Biochemist: The target is UPF0180 protein YkuS, from Bacillota: MAKRIAVEDDLKHVQEYLRHNGYEVVPLNASTQLDTCDCCVISGVDKDVMGMQNIDTGAPVISAKGQTVEEVYRAVQERAGT

The starting nanobody, numbered sequentially, is: EVQLVESGGGLVQPGGSLRLSCAASGYIFGIYLVGWYRQAPGKGREFVAAIYRNGRTEYADSVKGRFTISRDNSKNTVYLQMNSLRAEDTAVYYCAALVVGRRLRWYWGQGTQVTVSS

Structural biologist: All structures and outcomes here are computed rather than measured, with each effect judged by comparing predicted interfaces.

Biochemist: The first step is A50E/V100I. The binder's A50 grazes target A30, while V100 in CDR3 rests against target I42 and V45.

Structural biologist: The variant is a poorer predicted binder and cannot be placed reliably. Either the added charge or the extra bulk may fit badly.

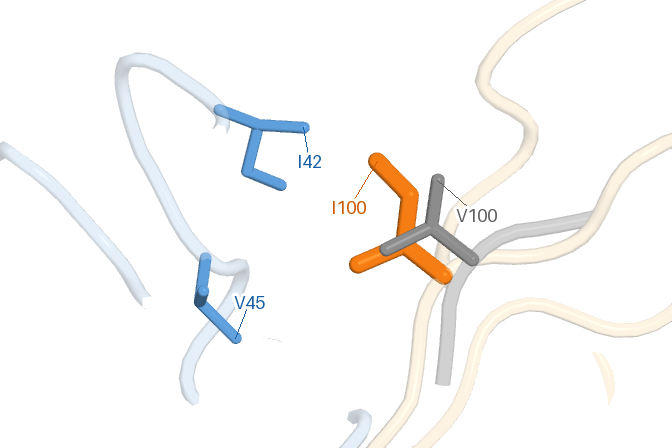
V100I near target I42 and V45, with the old side chain gray, the new one orange and target residues blue. Each close-up shows one of several predicted models, with close polar atoms joined by dashes; only those that persist from model to model count as bonds in the text.

Biochemist: What about I28T/V34T in CDR1, where neither residue steadily touches the target?

Structural biologist: It is superior by the score and becomes the baseline. Neither threonine makes steady contact, but binder R103 gains target I55, so the effect is probably indirect.

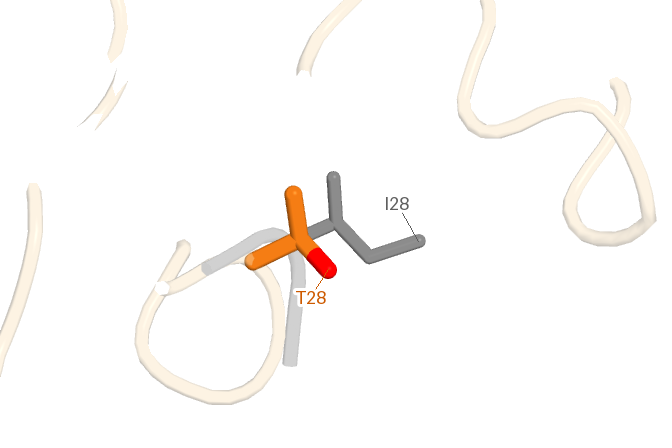
I28T, with no target residue close enough to draw.

Biochemist: Next is R53A/G101D. R53 in CDR2 brushes target G44, and G101 skims target M50, Q53 and V61.

Structural biologist: It is predicted to bind more weakly, with an uncertain placement. Aspartate may crowd a spot that suits glycine, though the substitutions aren't separated.

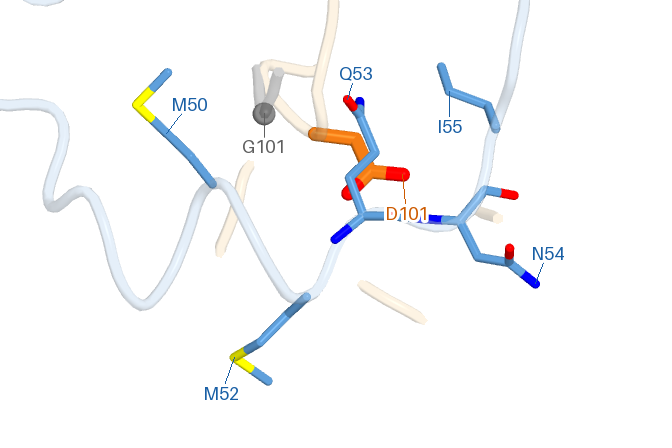
G101D laid onto the earlier pose, near target M50, Q53 and I55.

Biochemist: And E58V/L104N? E58 grazes target N29 and A30. L104 nestles against target L28, L34 and C40, and hydrogen-bonds backbone to backbone with A59.

Structural biologist: That is predicted to be severely damaging, leaving no dependable docking. A polar amide may suit that hydrophobic patch poorly, but E58V could contribute.

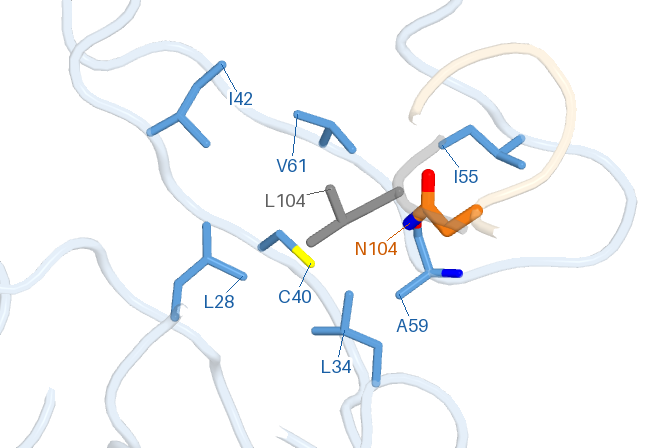
L104N near target L28, L34, C40 and A59.

Biochemist: What if that same leucine changes alone, as L104A?

Structural biologist: This is a better predicted binder and the new baseline. Alanine gives up the side-chain packing but keeps the backbone bond to target A59. Binder V99 replaces R103 against target I55, and W106 bonds to the backbone of target T32. A small side chain may let the loop settle better.

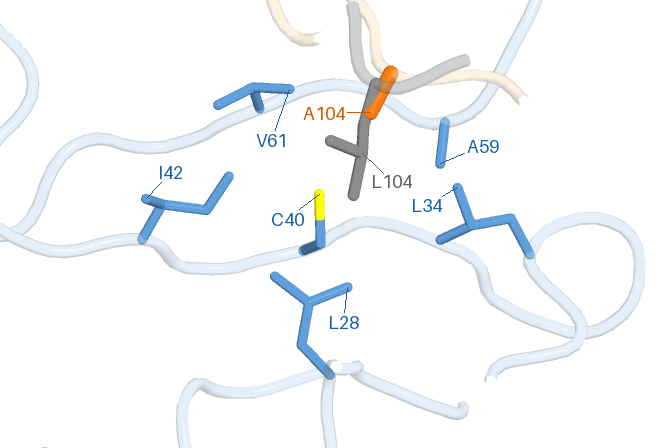
L104A near target L28, L34, C40 and A59.

Biochemist: Now E58L/Y107R, where the old residues lightly touch target A30 and I55, respectively.

Structural biologist: It is far inferior by the score. Neither replacement holds a contact. Binder Y52 and R53 lose hydrogen bonds to the target's backbone, and V99 leaves target I55, suggesting a wider disturbance.

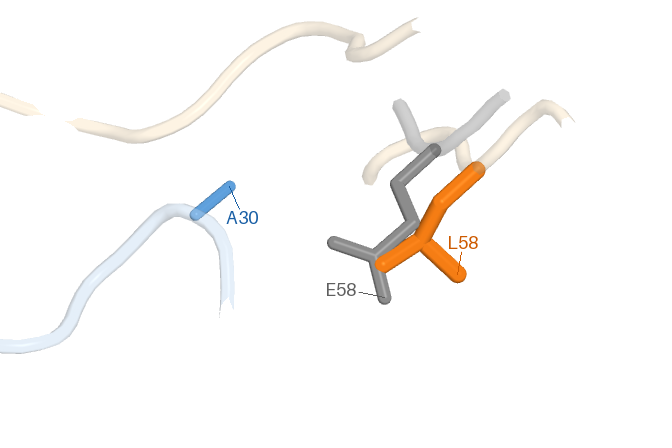
E58L near target A30.

Biochemist: How does R56K fare? That CDR2 arginine has no stable target partner.

Structural biologist: It is predicted to be tolerated, without gain, so the baseline stays. Lysine keeps the charge and likewise finds no partner. Binder R53's bond to target S43 and R103's contact with target D56 disappear at little apparent cost.

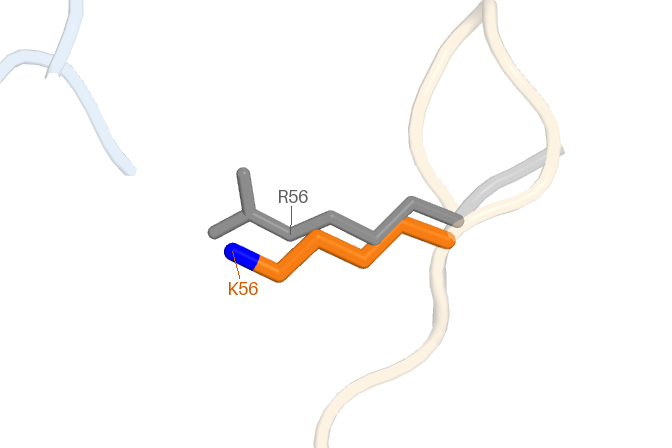
R56K, with no target residue close enough to draw.

Biochemist: Then Y27E/F29D, replacing CDR1 aromatics that lie against target Q53 and V49, respectively.

Structural biologist: The pair is about level by the score and isn't kept. The acids only brush target M52 and V49, while binder R103 takes over target I55 from V99. Those rings seem dispensable.

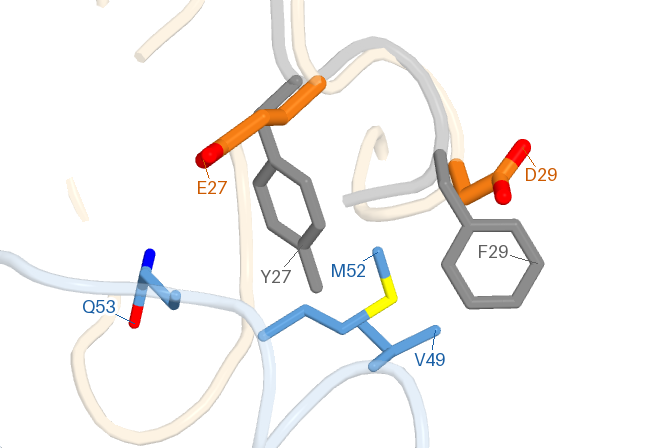
Y27E/F29D near target V49, M52 and Q53.

Biochemist: What of A50V/L98F? A50 sits just within reach of target A30, and L98 in CDR3 meets target L28 and L34.

Structural biologist: It is predicted to bind much more weakly. F98 keeps leucine's partners and V50 presses against target A30, but binder L33 and Y52 lose their hold on that alanine. Added bulk may displace them.

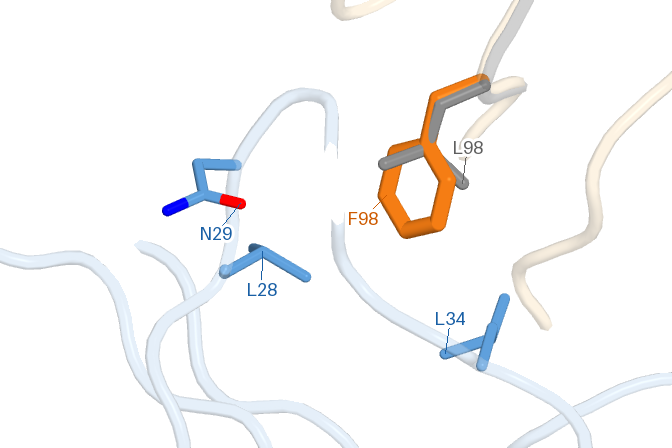
L98F near target L28, N29 and L34.

Biochemist: Next, L33I/E58D. L33 in CDR1 covers target N29 and A30, and E58 grazes A30.

Structural biologist: This is a poorer predicted binder. Isoleucine keeps both contacts, the shorter aspartate loses its touch, and binder R53's bond to target S43 goes. These small differences don't clearly explain the result.

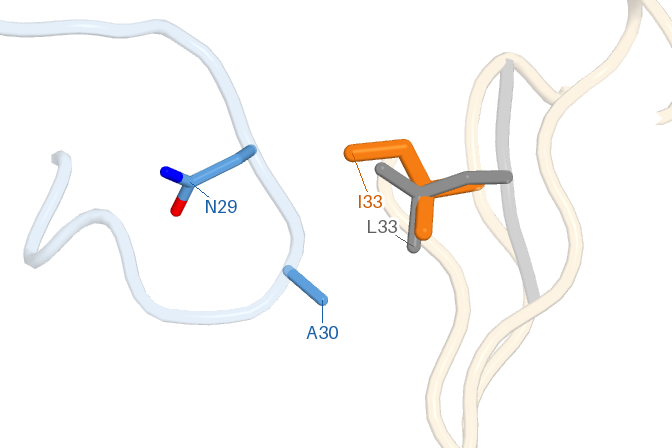
L33I near target N29 and A30.

Biochemist: And V99E/G101T? V99 leans on target I55, while G101 skims target M50, Q53, I55 and V61.

Structural biologist: Together they are predicted to be strongly damaging. E99 hydrogen-bonds to target Q53, and T101 meets target V49, which binder F29 loses. Trading hydrophobic contact for charge, or filling glycine's space, may be the cost.

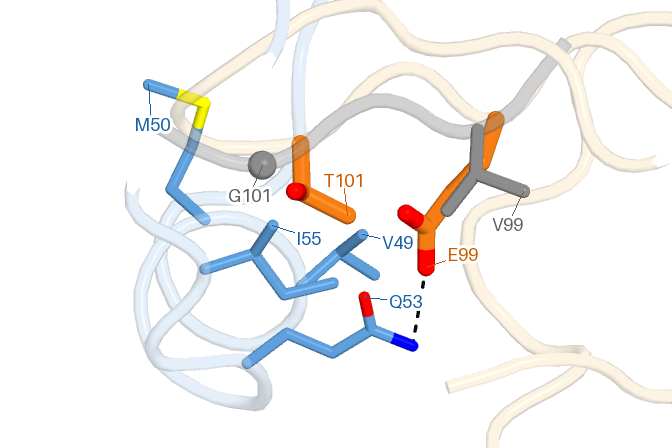
V99E/G101T near target V49, M50, Q53 and I55.

Biochemist: Consider F29W/A104W. F29 contacts target V49, and A104 has only its backbone bond to target A59.

Structural biologist: It is inferior by the score. W29 merely brushes target V49 and M52. W104 spreads across target L34, C40, V61 and their neighbors, but binder L98 loses target L28 and L33 loses N29. The large ring may push other contacts apart.

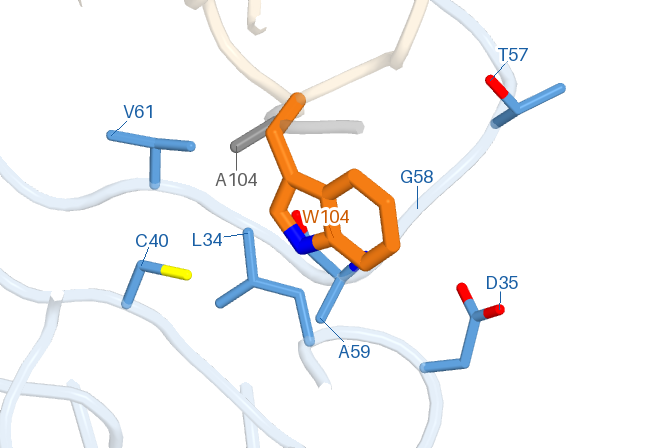
A104W near target L34, C40, A59 and V61.

Biochemist: What about Y27L alone, changing the tyrosine against target Q53?

Structural biologist: Predicted binding is essentially unchanged, and the baseline stands. Leucine keeps that contact and adds a hydrogen bond through its backbone, while binder F29 gains target M52 and Q53. This position appears permissive.

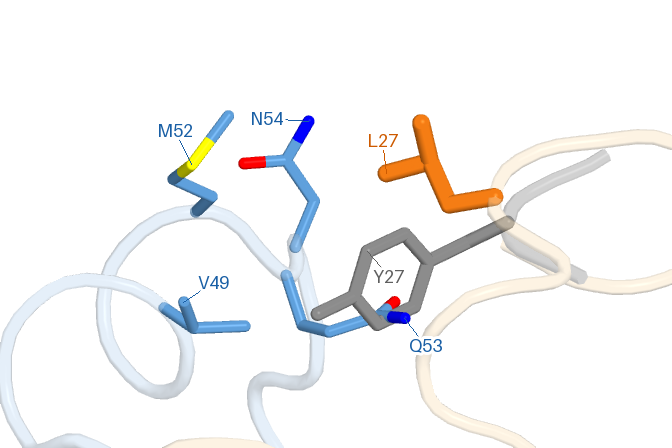
Y27L near target V49, M52 and Q53.

Biochemist: Now R105Y. This CDR3 arginine lies along target I55 and hydrogen-bonds to target T57.

Structural biologist: It is predicted to be tolerated but isn't carried forward. Tyrosine touches both residues without the hydrogen bond, so packing may suffice here.

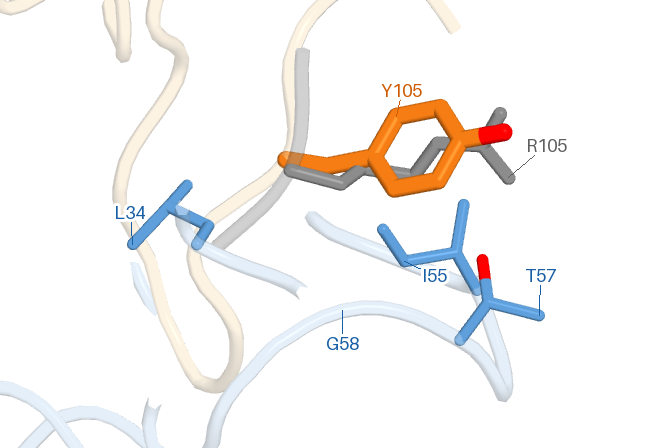
R105Y near target I55 and T57.

Biochemist: And R53S/T57L in CDR2? In this baseline, R53 forms a salt bridge with target E8 and bonds to the backbone of S43. Binder T57 has no steady contact.

Structural biologist: The pair is predicted to be advantageous and becomes the baseline. Neither new residue holds a target contact, but binder F29 gains target M52 and Q53, and V99 gains Q53. The binder may settle toward that patch, though neither substitution can be credited alone.

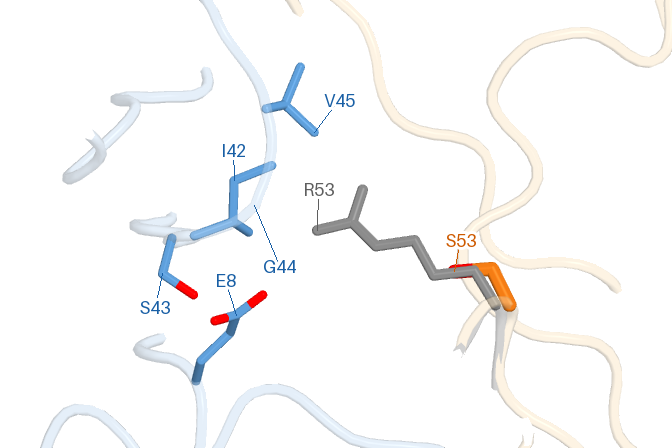
R53S near target E8, S43 and G44.

Biochemist: Then R102Y/A104M. R102 touches target G51 and pairs its backbone with M50 and V61, while A104 pairs with target A59.

Structural biologist: It is predicted to bind more weakly. Y102 keeps the backbone bond to target V61 but not to M50. M104 reaches target L28, L34 and C40, yet binder W106 loses its bond to target T32. Bulk at 104 may again be unhelpful, although R102Y clouds the comparison.

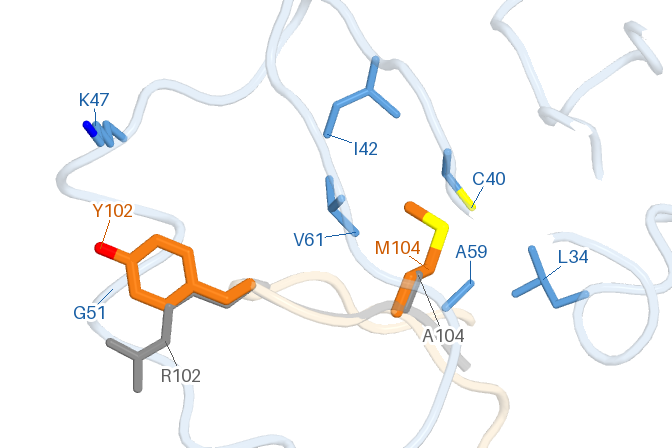
R102Y/A104M near target L34, C40, G51, A59 and V61.

Biochemist: Which design is best overall?

Structural biologist: The one carrying I28T/V34T/R53S/T57L/L104A, a far better predicted binder than the start, with a confidently modelled interface: EVQLVESGGGLVQPGGSLRLSCAASGYTFGIYLTGWYRQAPGKGREFVAAIYSNGRLEYADSVKGRFTISRDNSKNTVYLQMNSLRAEDTAVYYCAALVVGRRARWYWGQGTQVTVSS

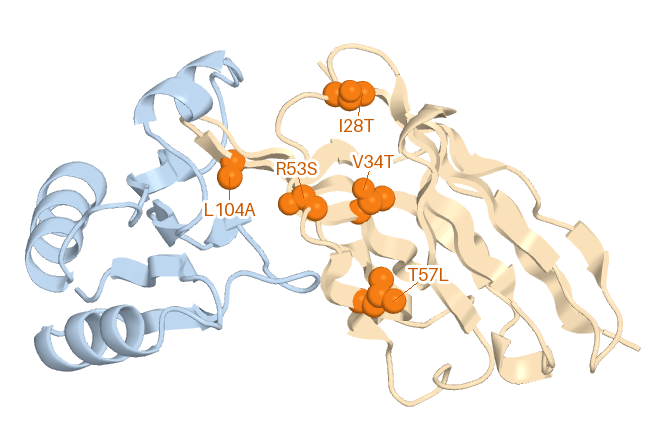
The final complex, with the target pale blue, the binder pale orange and side chains differing from the start as orange spheres.

Biochemist: So what does this target want from a binder?

Structural biologist: The predictions favor a CDR3 whose backbone pairs with target M50 and V61 through position 102, and with A59 through 104, where small alanine does best among those tried. Hydrophobic L98, V99, V100 and W106 cover target L34, I55 and V61, while R103 lies along target residues 55 to 60.

Binder L33 and aromatic Y37, F47 and Y52 surround target A30, with both tyrosines bonding to its backbone, and Y32 bonds to target E8. Positions 27 and 105 accept other side chains, and the salt bridge from 53 appears unnecessary.

The predictions argue against enlarging A50, G101 or A104, or replacing E58, though that evidence comes from paired substitutions. Extra contacts at one position seem to bring little when they cost others nearby.